Interviewer: What is the target?

Designer: A NadR/Ttd14 AAA domain-containing protein from Tistrella, possibly just one domain of it. The site is a helical surface mixing acidic side chains with alanines and larger hydrophobic residues. All structures and binding effects here are computed, not measured, and may be mistaken.

Interviewer: The target's sequence is: MTETTPRRPRIAVTGSAGTGKTTLVDALGRHFGLPVVPEHMRSRIEAGLDLHKLEWPQFRALIRELYDEHLAARDAAIAETGGAVTDRCPLDTLGFWLHYGFGSDEAETDALAADAVAQMAPLDLVVILPAGAIPFVTDGVRSPNRWLQIKFQILIEGLLERFTPDVPVLRMPADVLDPQARIDAVLAALPEGVR

The starting binder, a nanobody, is: QVQLVESGGGLVQAGGSLRLSCAASGATVSILGMTWFRQAPGKEREFVAAVLWGSGDTTYLPSVKGRFTISRDNAKNTVYLQMSSLKPEDTAVYYCGGRIRKPGSGLPGGNYWGQGTQVTVSS

Co-folded model of the target and the binder:
């Protein structure tokens, strides 16, 4: 009595807070009946983590911890249901790593990059929402500076194009703000046979 | 160097109970999440249960929910699968797998699997 189940979607959504990222992730989860894997930094902040109090080494270690936690949650979701909708993708972590200047340790950065690229392979689609505020940090990245947002957008788009060109990408048009219109765009961008 | 070792399998009569263990051995490690799968002869590997270390969240295959409980012991780097009200259809090789990081190494975590432990439920 084994039924062949269609391959379920594996979608990652990238973009800053305030662009509707969380809303879209939740809506996609509901639409497909898939588990949602939230951005773990947000959960830590909601539980009382104060990023202003972290020293650079603690922030660096937190980025690595959250990366591995997010992947563990994604892998469990995929194991359970065949699919998932994730808030951010593995390459987002490499993007933050480089953005905050941690790339000076080449061996550690090479290892992170190799893993992040490999961990993109299961994804069917990456949705990029319009650039927004950079996540708050305790160092010289003090506020939502438009150019830091542009820099991060360039980083993630460049990483996707250079290292994972075979993973489909949907760049959500800036004028598509309606939640259902965003869902429809995602549906249209999914590879055939992925439902 | 990191190895996952399952134990606690065996032969049990229907309605009985077993507790499976999955221990991460080797150097000091941080487990990020652990999943149990099972595979019966001629069948595809099937998700059974998962636990996430950070949140403590657990998930279960619907057919085992209420009968199986996944838990963890952080001090021993061990995850357990308590199985009760066992049925012949639970007969399988049970595998644990997880994402594990070596603190202080500077390396990202890796995905590891155990060798499996046999569970046989006789009618």
């Amino acid at each position: 009595m084994t039924e062949t189940t269609p391959r379920r979607p594996r979608i990652a959504v990238t973009g800053s807070a305030g662009t509707g990222k969380t809303t879209l992730v939740d809506a996609l989860g509901r639409h497909f009946g898939l588990p949602v894997v939230p951005e773990h930094m947000r959960s830590r902040i909601e539980a009382g983590l104060d990023l202003h109090k972290l020293e650079w080494p603690q922030f660096r270690a937190l980025i690595r911890e959250l990366y591995d936690e997010h992947l563990a949650a994604r892998d469990a979701a995929i194991a359970e249901t065949g699919g998932a909708v994730t808030d951010r993708c593995p390459l987002d972590t490499l993007g933050f790593w480089l953005h905050y200047g941690f790339g000076s340790d080449e061996a550690e950065t090479d290892a992170l990059a190799a893993d992040a690229v490999a961990q993109m392979a299961p994804l069917d689609l990456v949705v990029i929402l319009p650039a927004g505020a950079i996540p708050f940090v305790t160092d010289g990245v003090r506020s939502p500076n438009r150019w830091l947002q542009i820099k991060f957008q360039i980083l993630i788009e460049g990483l996707l194009e250079r290292f994972t060109p075979d993973v489909p990408v949907l760049r959500m048009p800036a004028d598509v703000l309606d939640p259902q219109a965003r869902i429809d765009a995602v549906l249209a961008a999914l590879p055939e046979g992925v439902r | 160097q990191v190895q996952l070792v399952e134990s606690g399998g065996g032969l049990v009569q229907a309605g009985g109970s077993l507790r499976l263990s999955c221990a991460a051995s080797g150097a000091t490690v941080s487990i990020l999440g652990m999943t149990w799968f099972r595979q019966a002869p001629g069948k595809e590997r099937e998700f059974v249960a998962a636990v996430l270390w950070g949140s403590g969240d657990t998930t279960y295959l619907p057919s085992v929910k209420g009968r199986f409980t996944i838990s963890r012991d952080n001090a021993k780097n061990t995850v357990y699968l308590q199985m009760s009200s066992l049925k012949p259809e639970d007969t399988a090789v049970y595998y644990c797998g997880g994402r594990i990081r070596k603190p202080g190494s500077g390396l990202p975590g890796g995905n590891y699997w155990g060798q499996g432990t046999q569970v046989t439920v006789s009618s």

Both are numbered sequentially, with no antibody scheme. How do they meet?

Designer: The binder's CDR3 lies against the target's Asp68 and Asp115, with Arg99 forming salt bridges to both and Arg101 to Asp68. CDR1 also reaches Asp68, while CDR2 and the framework cover the stretch from Ala72 to Glu80.

Interviewer: Mutations are always in the binder, and each design is compared with the running best. What does L107W do?

Designer: Predicted affinity rises sharply. Leu107 in CDR3 only grazes the target's Arg64 and Ala111. Tryptophan packs against Arg64, Tyr67, Trp97, Glu108 and Leu112, and hydrogen-bonds to the Arg64 backbone. Its broad ring seems to fill space that leucine leaves empty. This becomes the running best.

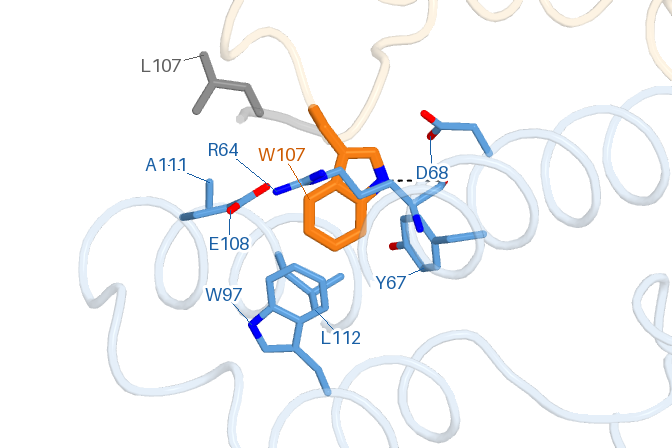
L107W near the target's Arg64, Tyr67 and Trp97, with the old side chain gray, the new one orange and target residues blue. Here and below, any dashes link polar atoms that lie close in one sampled model; the discussion ignores those that don't recur across predictions.

Interviewer: And L52M with P108F?

Designer: Predicted binding is greatly reduced. Leu52 in CDR2 rests on the target's Ala72 and Ala73, and Pro108 in CDR3 on Tyr67, Ala111, Leu112 and Asp115. The mutant has no reliable placement, so its contacts are unknown, and either mutation could be responsible.

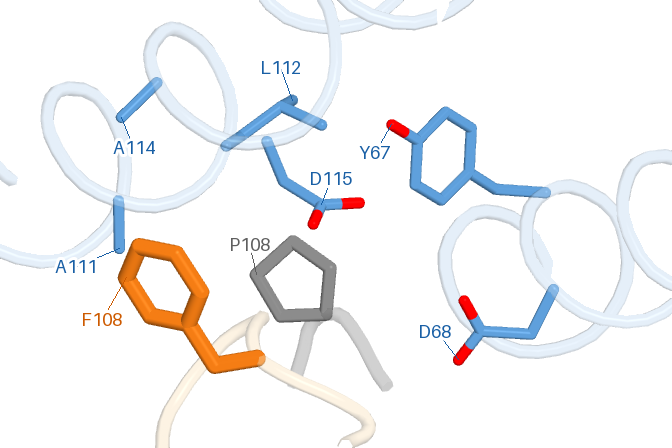
P108F near the target's Tyr67, Ala111, Leu112 and Asp115.

Interviewer: What about G109A?

Designer: It is predicted to be strongly deleterious. The backbone of Gly109 in CDR3 hydrogen-bonds to the target's Asp68, and with alanine no dependable pose emerges. The loop may need glycine's flexibility or lack of bulk.

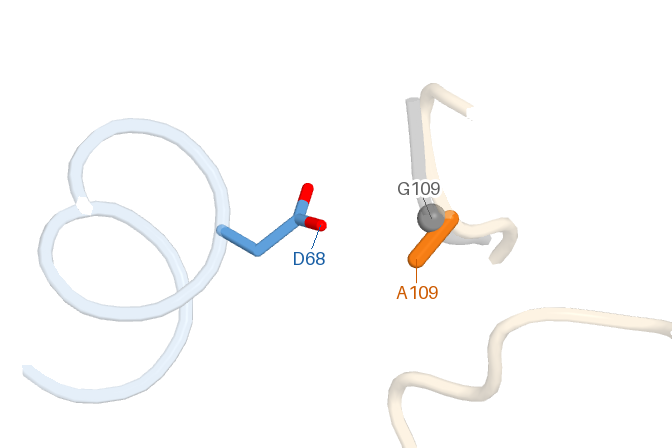
G109A beside the target's Asp68.

Interviewer: Suppose L32R comes with L52F.

Designer: That design is far less likely to bind, by the model. Leu32 in CDR1 lies on the target's Asp68, so arginine looks plausible, while phenylalanine might crowd Ala72 and Ala73. Without a credible pose, neither idea can be checked.

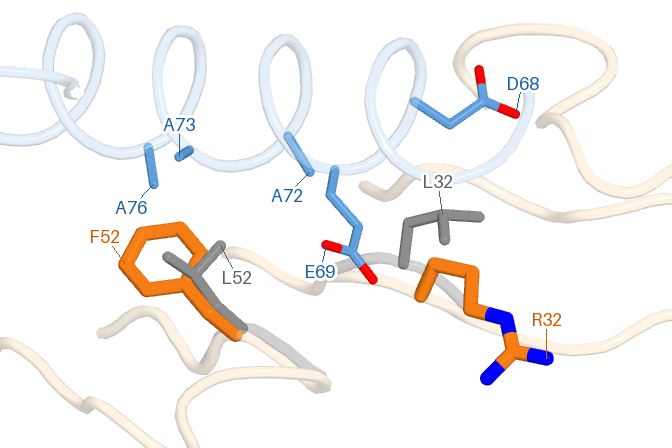
L32R and L52F laid onto the earlier pose, near the target's Asp68, Ala72 and Ala73.

Interviewer: How about L32E and R99S?

Designer: Predicted affinity falls steeply, and the docking becomes uncertain. Serine cannot keep Arg99's salt bridges to the target's Asp68 and Asp115, and glutamate brings negative charge toward Asp68. Both could hurt on this acidic patch.

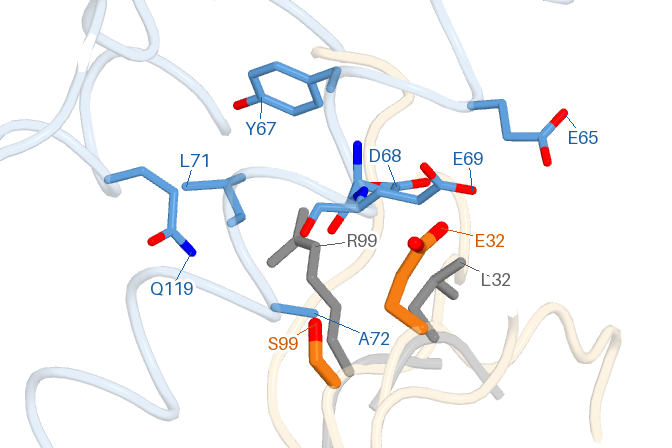
L32E and R99S laid onto the earlier pose, near the target's Asp68, Glu69 and Leu71.

Interviewer: What happens with N111D?

Designer: The design is predicted to bind much more weakly. The binder's Asn111 in CDR3 only brushes the target's Asp75 and Gln119. Aspartate is similar in size, so repulsion from Asp75 may be why no convincing complex forms.

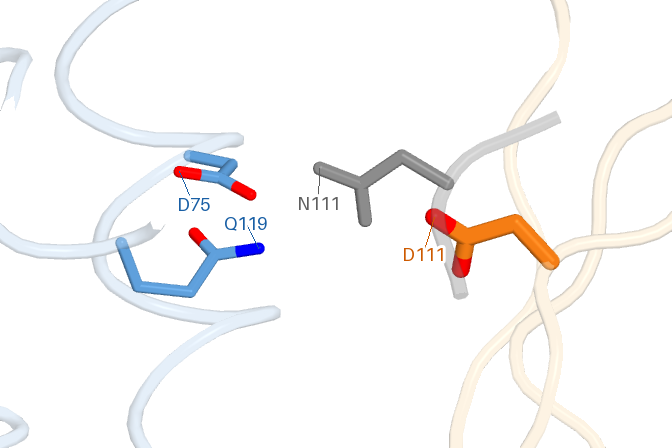
N111D near the target's Asp75 and Gln119.

Interviewer: And G33K together with R99F?

Designer: Predicted binding drops a long way, leaving no trustworthy pose. Gly33 in CDR1 sits just off the target's Ala72, perhaps with no room for lysine. Phenylalanine also removes Arg99's charge, so the blame cannot be divided.

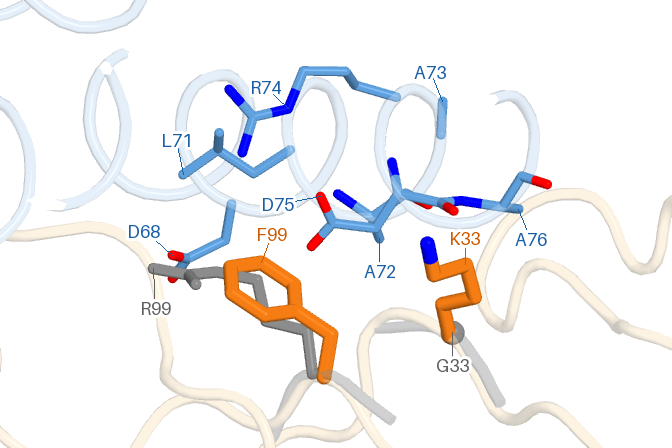
G33K and R99F laid onto the earlier pose, near the target's Asp68, Leu71 and Ala72.

Interviewer: What does W107E give?

Designer: A large fall in predicted affinity, with no settled position for the binder. Glutamate gives up the ring that packs against the target's Tyr67, Trp97 and Leu112, and would put an acid near Glu108.

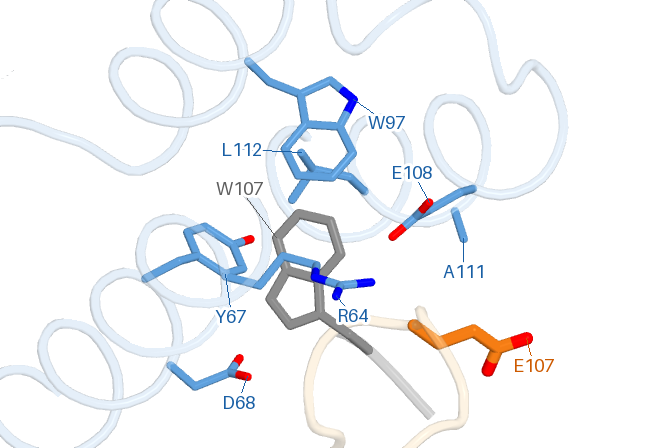
W107E near the target's Tyr67, Trp97, Glu108 and Leu112.

Interviewer: How does L32Y fare with R99F?

Designer: The pair is predicted to be highly deleterious. Tyrosine adds bulk by the target's Asp68, and Arg99's salt bridges go again. No reliable pose remains, and this design alone cannot separate the two effects.

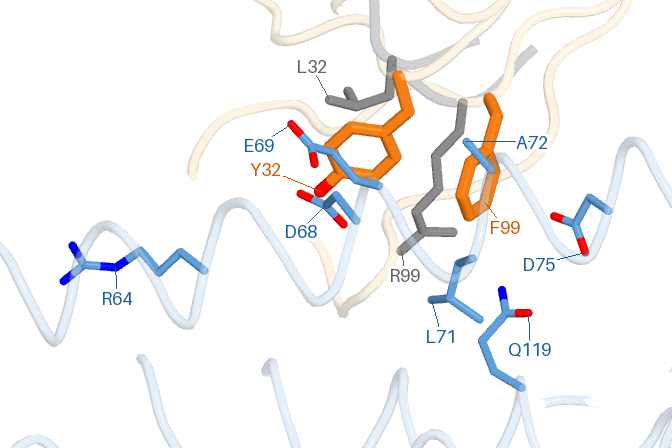
L32Y and R99F laid onto the earlier pose, near the target's Asp68, Glu69 and Leu71.

Interviewer: What about A50V?

Designer: By the model, binding becomes much less likely. Ala50 in CDR2 hardly meets the target's Ala76, which explains little about why valine leaves the placement uncertain. A branched side chain might crowd the interface or its own neighbors.

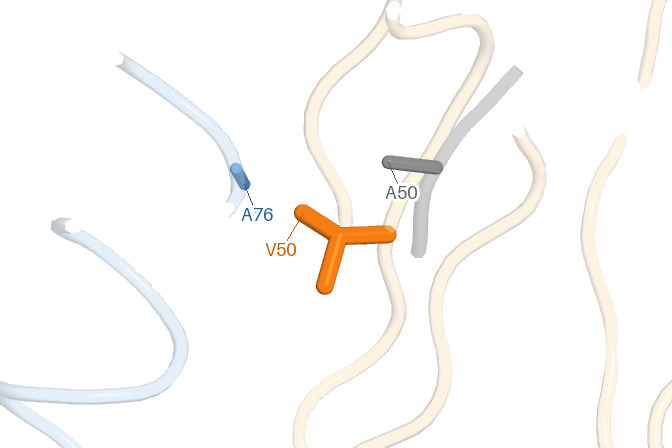
A50V beside the target's Ala76.

Interviewer: And W107A?

Designer: Predicted binding is severely reduced, with no dependable complex. Alanine removes the ring's packing and its hydrogen bond to the target's Arg64 without adding charge. Since leucine and glutamate also trail tryptophan, the large ring itself appears to matter.

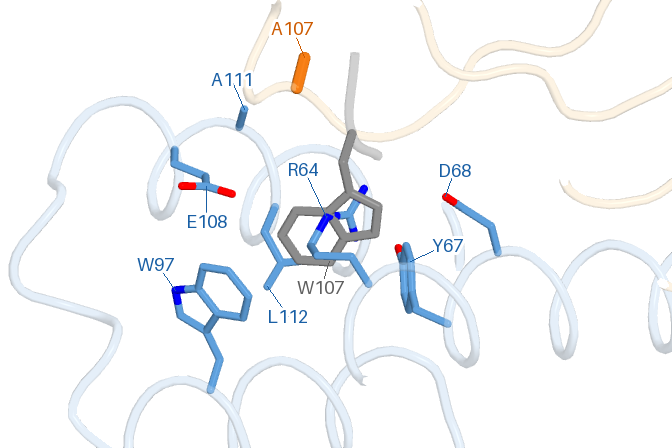
W107A near the target's Arg64, Tyr67 and Trp97.

Interviewer: What comes of G109E?

Designer: It is predicted to bind far more weakly, with no clear pose. An acid near the target's Asp68 is unpromising, but alanine also fares badly here, so losing glycine may be enough.

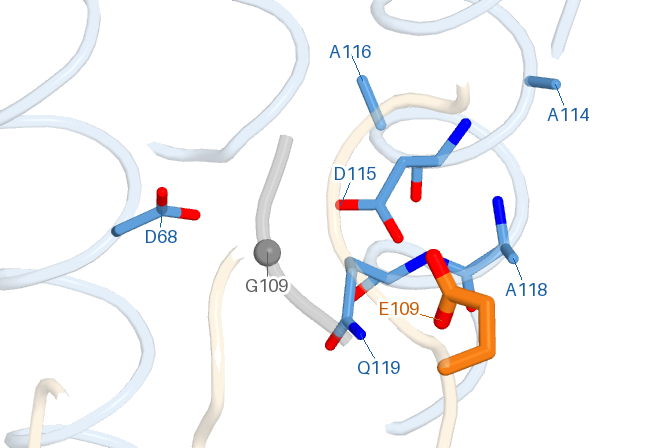
G109E laid onto the earlier pose, near the target's Asp68 and Asp115.

Interviewer: And L32Y by itself?

Designer: Predicted binding is greatly improved. Leucine packs only on the target's Asp68, whereas tyrosine spans Glu65, Asp68 and Glu69 and hydrogen-bonds to Glu65. The binder's Arg101 gains a salt bridge to Glu65, and Arg99 packs on Ala72. A neutral ring with a hydroxyl seems to suit these acids, which points to R99F as the problem in the earlier pair. Tyr32 joins Trp107 in the running best.

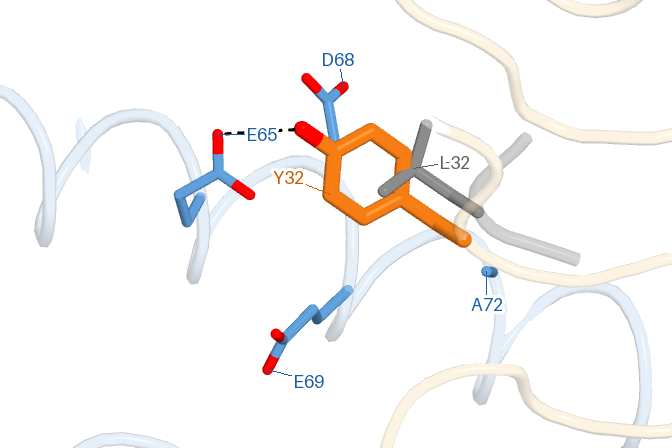
L32Y near the target's Glu65, Asp68 and Glu69.

Interviewer: What about Y32G with G33A?

Designer: Predicted affinity falls heavily. Gly32 merely skims the target's Asp68 and Glu69, and Ala33 stays as marginal to Ala72 as glycine is. Arg101 loses its bridge to Glu65 and Trp107 its bond to Arg64, despite some new packing elsewhere. Losing the ring is the likelier cause, though it is not isolated.

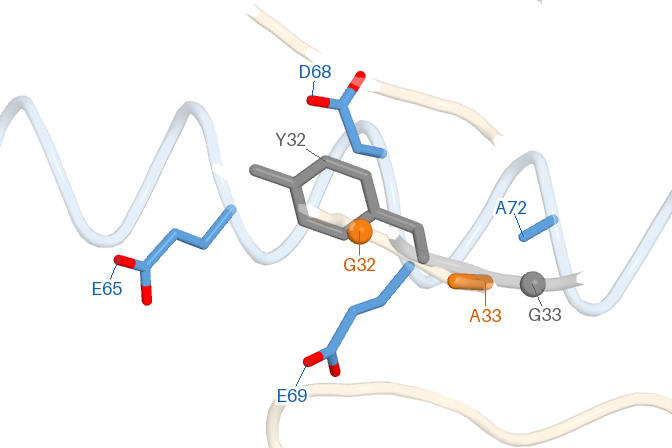
Y32G and G33A near the target's Glu65, Asp68, Glu69 and Ala72.

Interviewer: How do A50K and L52N do?

Designer: Together they make binding far less likely, by the model, and give no credible pose. Both put polar groups toward the target's nonpolar Ala72, Ala73 and Ala76, which probably offer them little in return for shedding water.

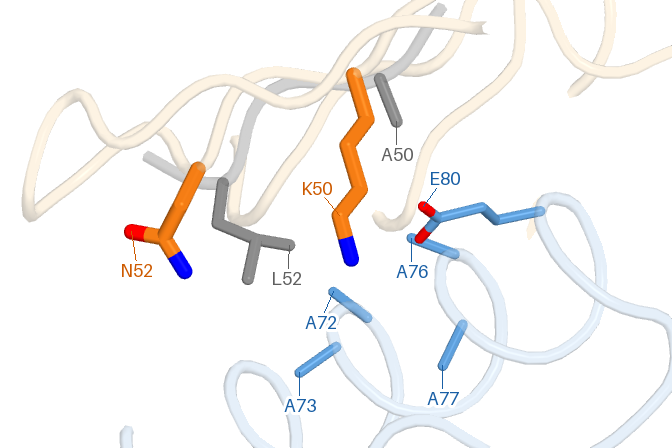
A50K and L52N near the target's Ala72, Ala73 and Ala76.

Interviewer: And L52Y?

Designer: That mutation is predicted to be very deleterious, and the binder's placement becomes unclear. Leucine fits against the target's Ala72 and Ala73, where a rigid ring may be too large. Every design replacing Leu52 so far fares poorly, but only this one isolates the position.

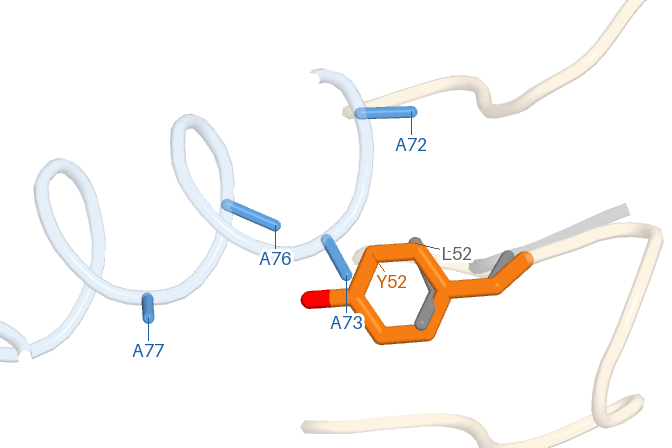
L52Y near the target's Ala72 and Ala73.

Interviewer: What do T59Y and P108L do?

Designer: Predicted affinity rises, plainly but not dramatically. Thr59 in CDR2 packs only on the target's Glu80, while tyrosine also covers Ala76 and Ala77, and the binder's Tyr60 gains a backbone hydrogen bond to Glu80. Leu108 gives up proline's packing and just grazes Ala111, but Trp107 now also packs on Ile63 and Ala111. Both polar bonds to Glu65 go, as does the framework Phe37's contact with Ala79. Neither mutation earns the credit alone, and both enter the running best.

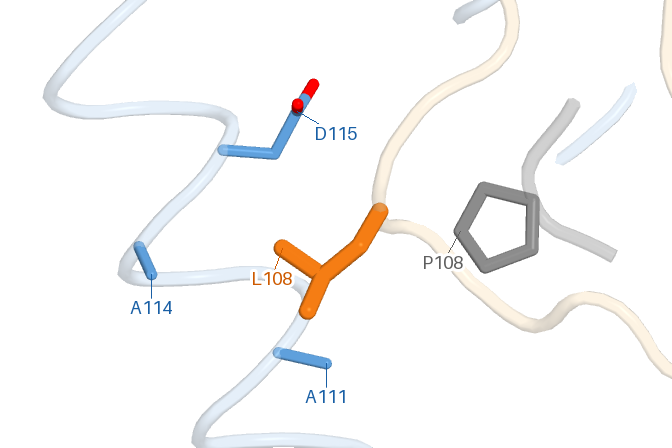
P108L near the target's Ala111 and Asp115, with the old binder laid onto the new pose.

Interviewer: And Y59T with P103A?

Designer: Predicted binding is about unchanged, so the running best stands. Threonine gives up the target's Ala76 and Ala77, and Tyr60 loses its bond, but Phe37 regains Ala79 and Arg99 packs on Leu71. Position 103 in CDR3 makes no lasting contact either way. Tyr59 may therefore be dispensable, with Leu108 contributing, though P103A clouds that inference.

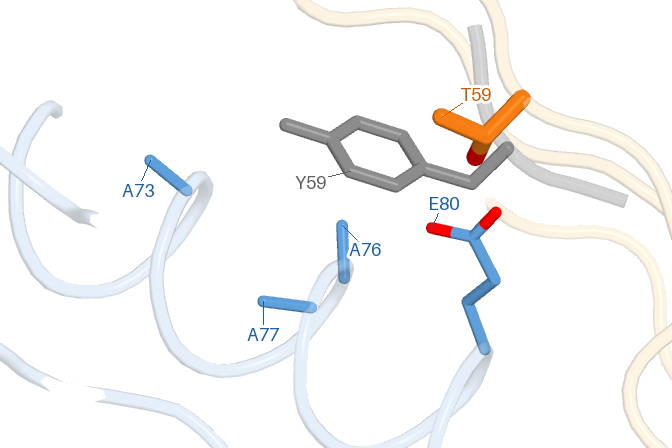
Y59T near the target's Ala76, Ala77 and Glu80.

Interviewer: Which design is best overall?

Designer: The one carrying L32Y, T59Y, P108L and L107W. It has a confidently modelled interface and is predicted to bind far more tightly than the start. Its sequence is: QVQLVESGGGLVQAGGSLRLSCAASGATVSIYGMTWFRQAPGKEREFVAAVLWGSGDTYYLPSVKGRFTISRDNAKNTVYLQMSSLKPEDTAVYYCGGRIRKPGSGWLGGNYWGQGTQVTVSS

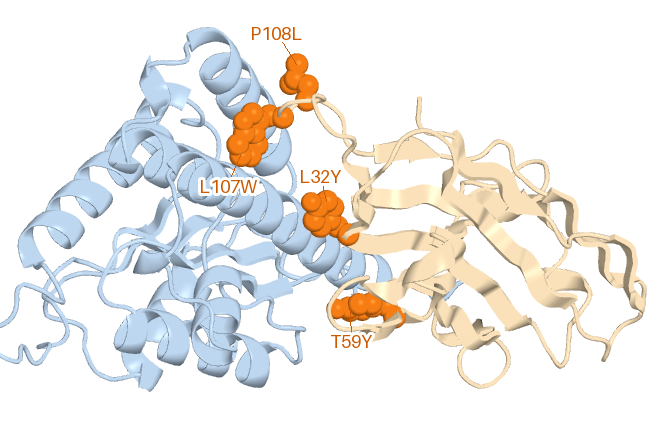
The final complex, with the target pale blue, the binder pale orange and side chains that differ from the start as orange spheres.

Interviewer: So what does this target want from a binder?

Designer: The predictions favor two aromatic anchors: Trp107 against the target's Tyr67, Trp97 and Leu112, and Tyr32 across Glu65, Asp68 and Glu69. They also favor positive charge, with Arg99 pairing with Asp68 and Asp115, and Arg101 with Asp68, although Arg101 is never varied. Leu52 suits the alanine patch, and Phe47 and Tyr59 cover the region around Glu80, where threonine also seems tolerable at 59. They favor keeping Ala50 small and Gly109 as glycine, and avoiding new acids, bulky rings at 52, and any loss of the anchors or Arg99.